Target, a GntR family transcriptional regulator from Streptomyces (possibly a single domain): MTRPSRAAIIERKIRSGEYPPGTRLPGELTMTHEHKVGPGTVRRALDILRDRGLVVTVRARGSFVYDPLPPAPEM

Starting antibody Fv: VH: EVHLQQSGPELVKPGASVKMSCKTSGYNIDRYPIHWMKQSHGKSLEWIGGILPALNDVTYNQKFKVRATLTVGRSSSTAYMDLRSLTSEDSAVYYCVRDKESSDYYDLVWGAGTTVTVSS VL: DIVLTQSPGSLTVSLGQRATISCRASESLIKDGRNLLHWYQQKPGQSPKLLIYRASNLAFGIPARFNGSGSGTDFALTINPVEADDVATYFCQQDKSVPLTFGGGTKLEIK

Predicted structure:
Amino acid sequence: MTRPSRAAIIERKIRSGEYPPGTRLPGELTMTHEHKVGPGTVRRALDILRDRGLVVTVRARGSFVYDPLPPAPEM
Amino acid sequence: EVHLQQSGPELVKPGASVKMSCKTSGYNIDRYPIHWMKQSHGKSLEWIGGILPALNDVTYNQKFKVRATLTVGRSSSTAYMDLRSLTSEDSAVYYCVRDKESSDYYDLVWGAGTTVTVSS
Amino acid sequence: DIVLTQSPGSLTVSLGQRATISCRASESLIKDGRNLLHWYQQKPGQSPKLLIYRASNLAFGIPARFNGSGSGTDFALTINPVEADDVATYFCQQDKSVPLTFGGGTKLEIK
């Protein structure tokens, strides 16, 4: 049907341990390069992940993976 | 609705310590950072530090690092700031602020402040 | 530390006039294409209230007579027209780097 959202792709990386719980995510520019998307797409994905409790952002320091992780969504 | 209830005013002598509280409601305290700010009467604000409760991650303004300690009681949904070795320069209003990042806005909730008066 | 210098320190205007407050940063506040400079209003006895975030975006519920402008190191808050309810102290604040820092404030009074 549709391709997985950027939020879903990043969540898979979190749950696989590529972005370990309790650690800092790459910066927005690094993520735009790694995921080959625009900065707006990364920002919207991070908004979704923050709303779901997977990521928290600390001003002037970056975004961190939550620990412990919430249960995976069924979609 | 998100609300931050700060503890009442403190009148203390020089050399004492004070521990003030910021009880949160309307959200999970673990989800977002809490910052602490100092404002002396008639002056601007100074950032003391911030705490990310889920990771027990604390960042301090170097100016305050020796005398300030930020903690969280997660079961009570309360953030704390302990300020030690007080002088008259510490007389101020102290605010806690919940900081929620969003791409479309800047979502802050401020407490009403705790007034600390240091007198001899 | 990033220093924010506000001018003027105080400002007196008539109702209906334009007020402009300047904030200059000791280094560029641009990160990832955004200006990380924010404006607050504080009335006596109250906690600060966010007016403008990321240089030019109105916060929720803030009237359009407040306007933020500028980029990099030079920023301005404009209030036009000034109303009686605008009597307050105004601060700029940056969150590009720790420690988070504030400007010294500008006190707005009405003649």

The site spans helical residues such as Glu28, Arg43, Asp47, Arg50 and Asp51, strand residues including Val56 to Val58, Arg61 and Phe64, and loop residues such as Arg59 and Tyr66. Target residues carry no prefix, while H: and L: mark the antibody's heavy and light chains, each numbered sequentially. Nothing here has been made or assayed: all structures and binding effects are computed.

At the outset, CDR-H2 lies against the strands, CDR-L1 meets Glu28, Leu29 and Arg43, and H:Asp99 and L:Asp95 form salt bridges with Arg59. Each candidate is compared with the parent sequence, meaning the best design so far.

The first candidate, L:p.Arg34Tyr in CDR-L1, leaves predicted binding about the same. The arginine rests against Arg43, placing two positive charges together, whereas tyrosine keeps the contact and adds a hydrogen bond. That attractive chemistry brings no clear gain, and the parent sequence stays.

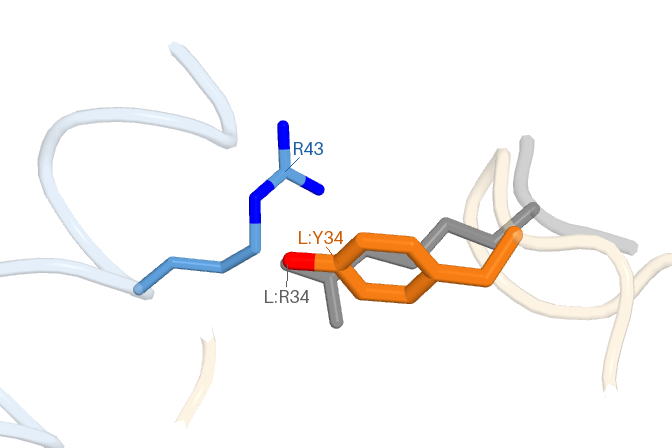
L:p.Arg34Tyr beside Arg43, with the old side chain in gray, the new one in orange and the target in blue. These views use one predicted model apiece and draw its polar contacts as dashes; the description keeps to bonds found in a majority of the models.

Combining H:p.Arg31Tyr, H:p.Asp99Glu and H:p.Ser103Asn puts the candidate far behind in the prediction. In the parent, H:Arg31 hydrogen-bonds to the backbone of Arg50 and Asp51, H:Asp99 pairs with Arg59, and H:Ser103 hydrogen-bonds to Asp47. The variant cannot be placed reliably on the target. These polar contacts may need a precise reach, but no single mutation can be blamed.

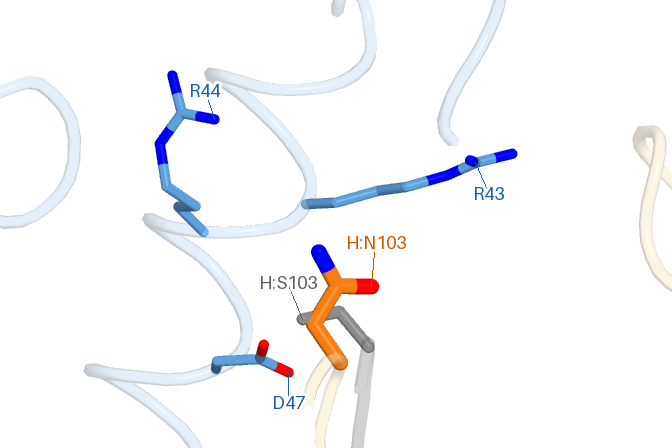
H:p.Ser103Asn with Arg43, Arg44 and Asp47.

Together, H:p.Ala54Thr, L:p.Asp32His and L:p.Val98Tyr are predicted to impair binding. The threonine touches Tyr66 as alanine does. The histidine removes a negative charge near Glu28 and keeps the backbone hydrogen bond to Arg43, but loses Leu29. Where valine only grazes Ala60, tyrosine lies along Arg59 to Arg61 and hydrogen-bonds to the Arg59 backbone. The added contacts are not enough, and the set is dropped.

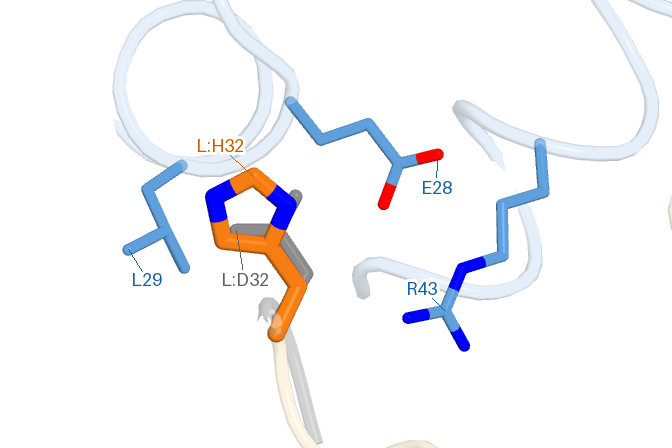
L:p.Asp32His with Glu28, Leu29 and Arg43.

H:p.Leu108Met, in CDR-H3, comes out ahead in the prediction. Both side chains merely brush Arg59, so the flexible methionine may act indirectly, by letting the loop settle differently. Elsewhere, H:Lys100 gains a salt bridge with Asp51, H:Asp30 a hydrogen bond to Tyr66, and H:Leu55 a contact with Val56, while H:Arg31 loses its bond to Arg50. This candidate becomes the parent sequence.

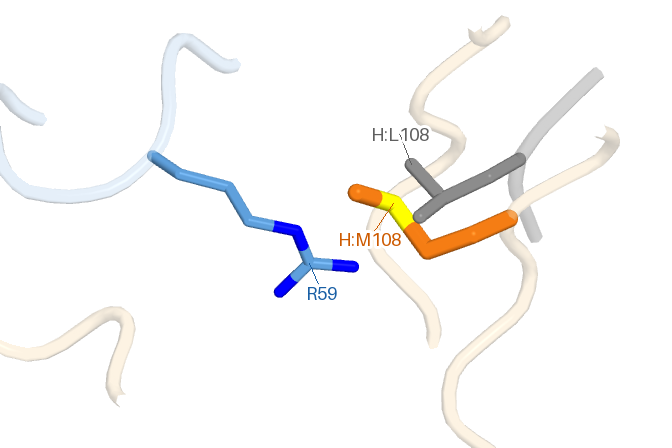
H:p.Leu108Met near Arg59.

With H:p.Tyr106Leu in the same loop, predicted binding weakens. Tyrosine lies against Arg59, but leucine hardly reaches it. A flat aromatic ring is a good partner for arginine's planar, charged tip, which probably explains why the tyrosine is worth keeping.

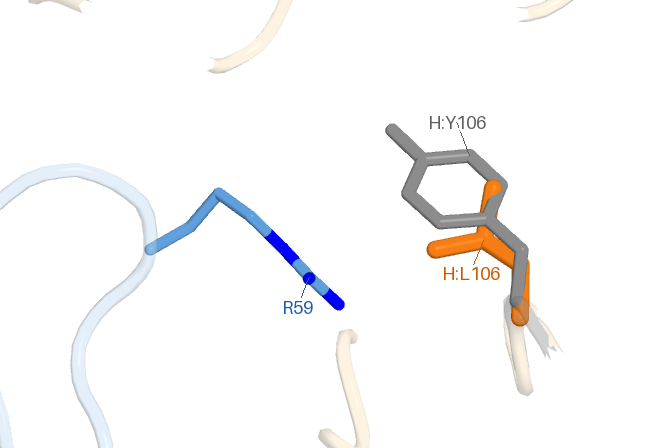
H:p.Tyr106Leu near Arg59.

L:p.Asp32Glu makes no appreciable difference to the prediction. The longer side chain now touches Glu28, and the backbone bond to Arg43 persists, but two negative charges remain close together. The mutation is not adopted.

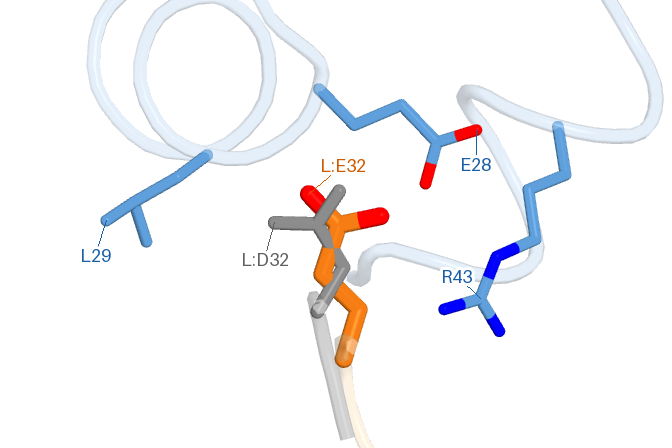
L:p.Asp32Glu with Glu28, Leu29 and Arg43.

Retried on the parent containing H:Met108, L:p.Arg34Tyr falls far behind in the prediction. Tyrosine again hydrogen-bonds to Arg43, but in this parent the arginine has a salt bridge with Glu28 to lose. H:Leu55 also slips off Val56. Leaving Glu28 without its partner, close to L:Asp32, may be why a previously neutral mutation is now costly.

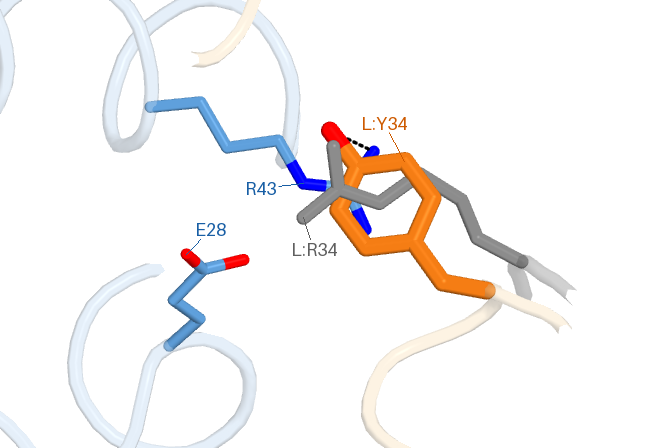
L:p.Arg34Tyr with Glu28 and Arg43.

The trio H:p.Thr59Glu, H:p.Met108Asp and L:p.Asp32His is predicted to impair binding severely. The glutamate turns a hydrogen bond with Arg61 into a salt bridge, and the histidine hydrogen-bonds to Glu28. However, the aspartate has no lasting target contact, and H:Asp30, H:Arg31 and H:Leu55 lose their links to Tyr66, Asp51 and Val56. A charge in place of the hydrophobic methionine could unsettle CDR-H3, although this candidate does not isolate that effect.

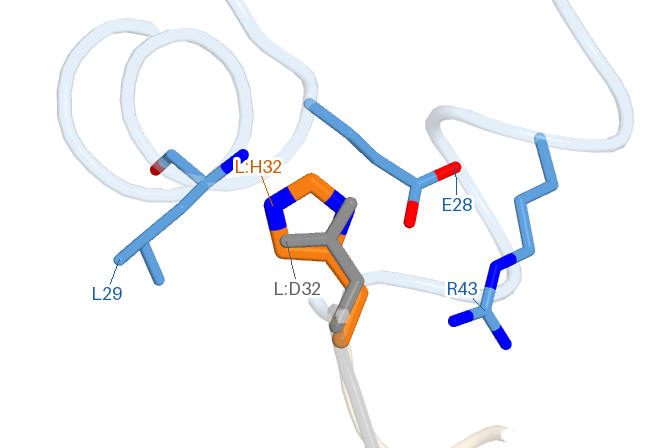
L:p.Asp32His with Glu28, Leu29 and Arg43.

A candidate carrying H:p.Tyr32Arg, H:p.Leu55Ser and H:p.Thr59Asp comes out far behind in the prediction. Unlike the tyrosine, which only skims the helix, arginine pairs with Asp51, though it also sits close to the positive Arg50. The aspartate pairs with Arg61, but H:Asp57 loses its own bridge to that residue. Serine gives up leucine's contacts with Val56 and Phe64, and H:Pro33 leaves Val58. Plausibly, the new ion pairs cannot repay this lost hydrophobic packing.

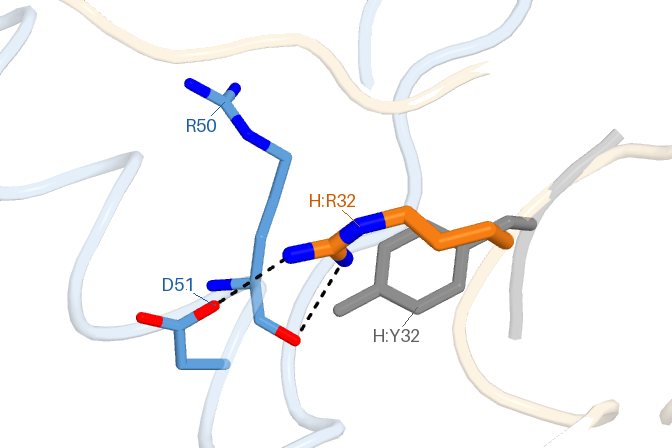
H:p.Tyr32Arg with Arg50 and Asp51.

H:p.Asp107Trp lowers predicted binding sharply. The aspartate is only marginally in touch with Arg59, and tryptophan finds no stable contact with the target. H:Thr59 moves against Arg61, while H:Leu55 loses Val56. These small shifts hardly explain so large a decline; the bulky ring may disturb the shape of CDR-H3.

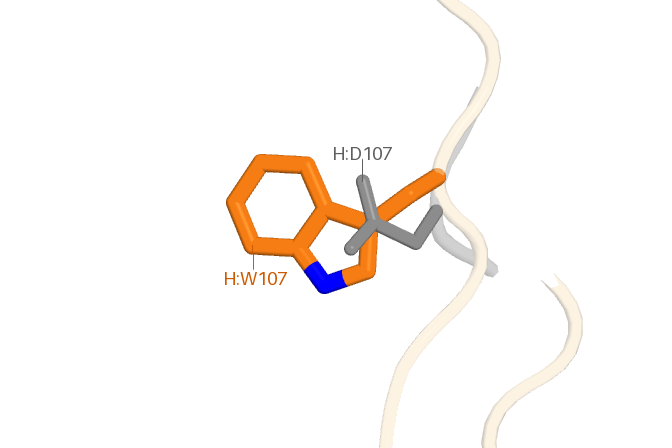
H:p.Asp107Trp, with no target residue near enough to be drawn.

H:p.Glu101Val, also in CDR-H3, is predicted to improve binding. In the parent, the glutamate touches Arg50 and Thr57, bonds to Arg50 through its backbone, and bridges to Arg59. Valine simply nestles against Thr57 and Arg59. Contacts with Gly22 and Arg61 appear elsewhere, while CDR-H1 loses some with Asp51, Gly53 and Tyr66. Since Arg59 already has two acidic partners, a third may not repay the cost of shedding its water. The valine joins the parent sequence.

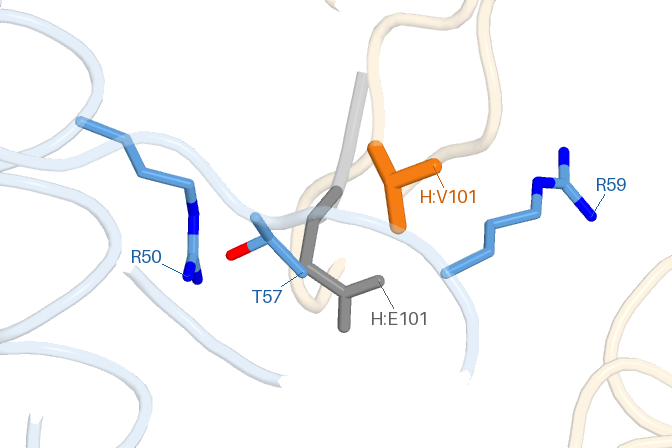
H:p.Glu101Val with Arg50, Thr57 and Arg59.

Made together, H:p.Asp57Leu, L:p.Asp32Glu and L:p.Arg34Tyr come out ahead in the prediction. The leucine exchanges a salt bridge with Arg61 for hydrophobic contact with Phe64, and nearby H:Leu55 gains Tyr66. The glutamate, though still near Glu28's charge, lies against Gly27 and Glu28 and hydrogen-bonds to the backbone of Glu28 and Leu29. The tyrosine replaces arginine's salt bridge with hydrogen bonds to both Glu28 and Arg43.

Neither light-chain mutation helps alone on earlier parents, so they may cooperate, or the leucine may supply the gain. All three are carried forward.

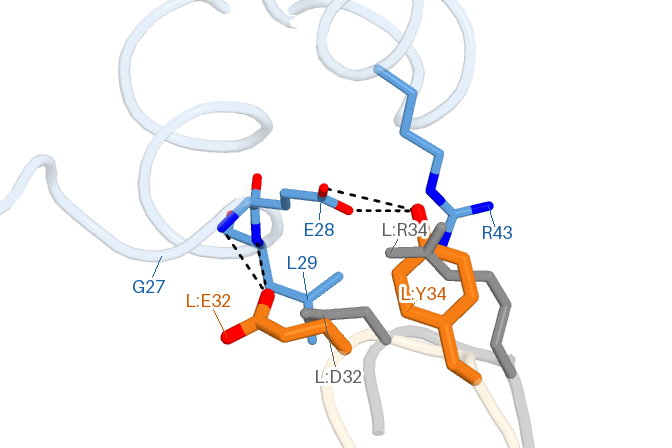
L:p.Asp32Glu and L:p.Arg34Tyr with Gly27, Glu28, Leu29 and Arg43.

For L:p.His38Asn in CDR-L1, the prediction is essentially level. Both residues sit at the fringe of Arg59. L:Tyr40 and L:Gln93 gain hydrogen bonds to that arginine while H:Val101 loses contact with it, changes that may offset each other. The histidine stays.

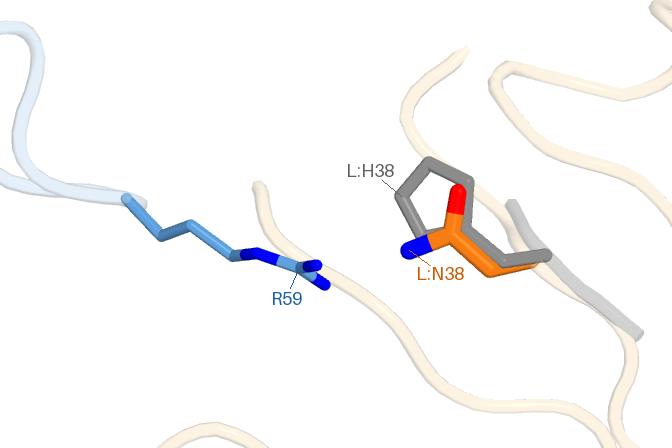
L:p.His38Asn near Arg59.

L:p.Ser97Lys in CDR-L3 has little effect on predicted binding. Lysine, like serine, only grazes Ala60 and finds no acidic partner, while L:Glu32 loses its bond to the Leu29 backbone. The position seems peripheral, and the parent sequence is unchanged.

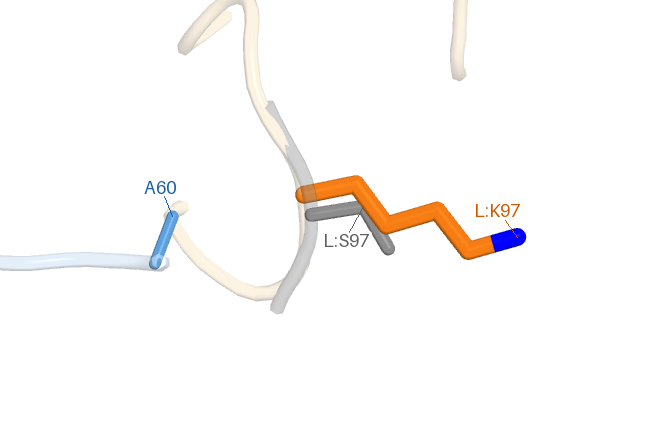
L:p.Ser97Lys near Ala60.

H:p.Asp99Trp is predicted to impair binding heavily. The aspartate sits against Arg59 and forms a salt bridge with it, and with tryptophan no dependable binding orientation emerges. The position probably needs a small acidic side chain, which also fits the decline of the earlier candidate containing glutamate here.

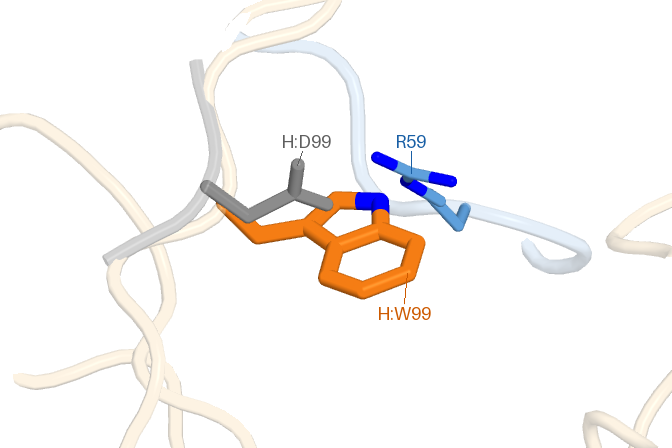
H:p.Asp99Trp near Arg59, with the variant overlaid on the parent's pose.

With H:p.Leu52Ile, L:p.Glu32Leu and L:p.Tyr34Ala, the candidate lands far behind in the prediction. Isoleucine extends the contact with Val56 to Val58 and Phe64. In CDR-L1, however, leucine touches only Leu29 and alanine loses hold of the target, erasing both positions' hydrogen bonds. That loss is the likeliest cause, although the mutations are not separated, and bonds regained with Arg50 and Asp51 do not compensate.

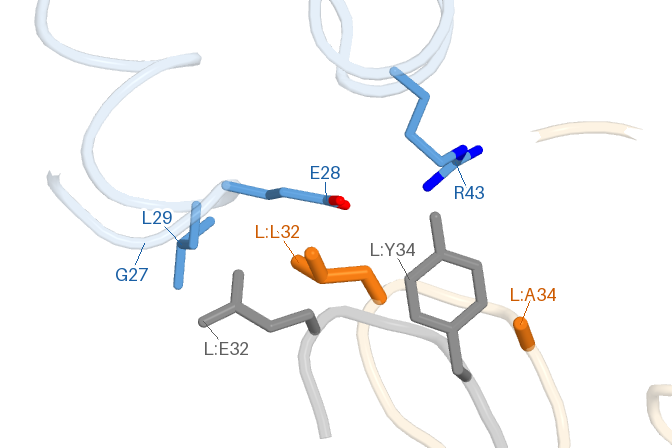
L:p.Glu32Leu and L:p.Tyr34Ala with Gly27, Glu28, Leu29 and Arg43.

The best design carries H:p.Asp57Leu, H:p.Glu101Val, H:p.Leu108Met, L:p.Asp32Glu and L:p.Arg34Tyr. Its interface is modelled with confidence, and it comes out far ahead of the start in the prediction.

Final sequence: VH: EVHLQQSGPELVKPGASVKMSCKTSGYNIDRYPIHWMKQSHGKSLEWIGGILPALNLVTYNQKFKVRATLTVGRSSSTAYMDLRSLTSEDSAVYYCVRDKVSSDYYDMVWGAGTTVTVSS VL: DIVLTQSPGSLTVSLGQRATISCRASESLIKEGYNLLHWYQQKPGQSPKLLIYRASNLAFGIPARFNGSGSGTDFALTINPVEADDVATYFCQQDKSVPLTFGGGTKLEIK

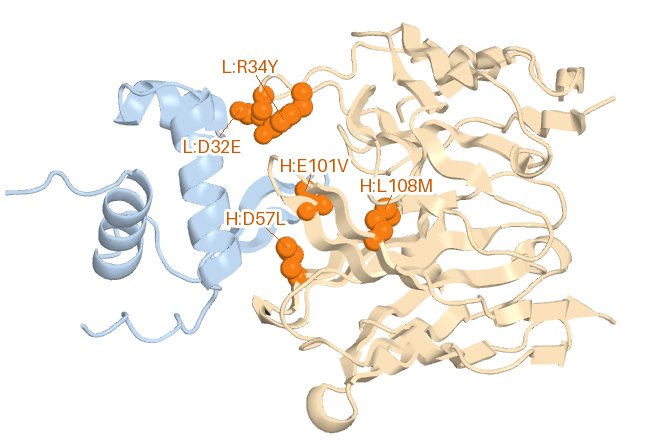
The final complex, with the target in pale blue, the antibody in pale orange and the mutated side chains as orange spheres.

Against this target, the predictions favor enclosing Arg59 with the short acids H:Asp99 and L:Asp95, the aromatic H:Tyr106, and the nonpolar H:Val101 and H:Met108. The patch formed by Val56, Val58, Phe64 and Tyr66 appears to suit hydrophobic partners, here H:Pro33, H:Ala54 and leucines at H:52, H:55 and H:57. The charged helical surface is met with hydrogen bonds: H:Ser103 to Asp47, H:Arg31 to the Arg50 backbone, and L:Glu32 with L:Tyr34 to Glu28, Leu29 and Arg43.

The predictions argue against tryptophan at H:99 or H:107, leucine in place of H:Tyr106, and introducing L:Tyr34 on its own. They also disfavor combinations that strip the polar groups from CDR-L1 or give up hydrophobic residues while adding salt bridges.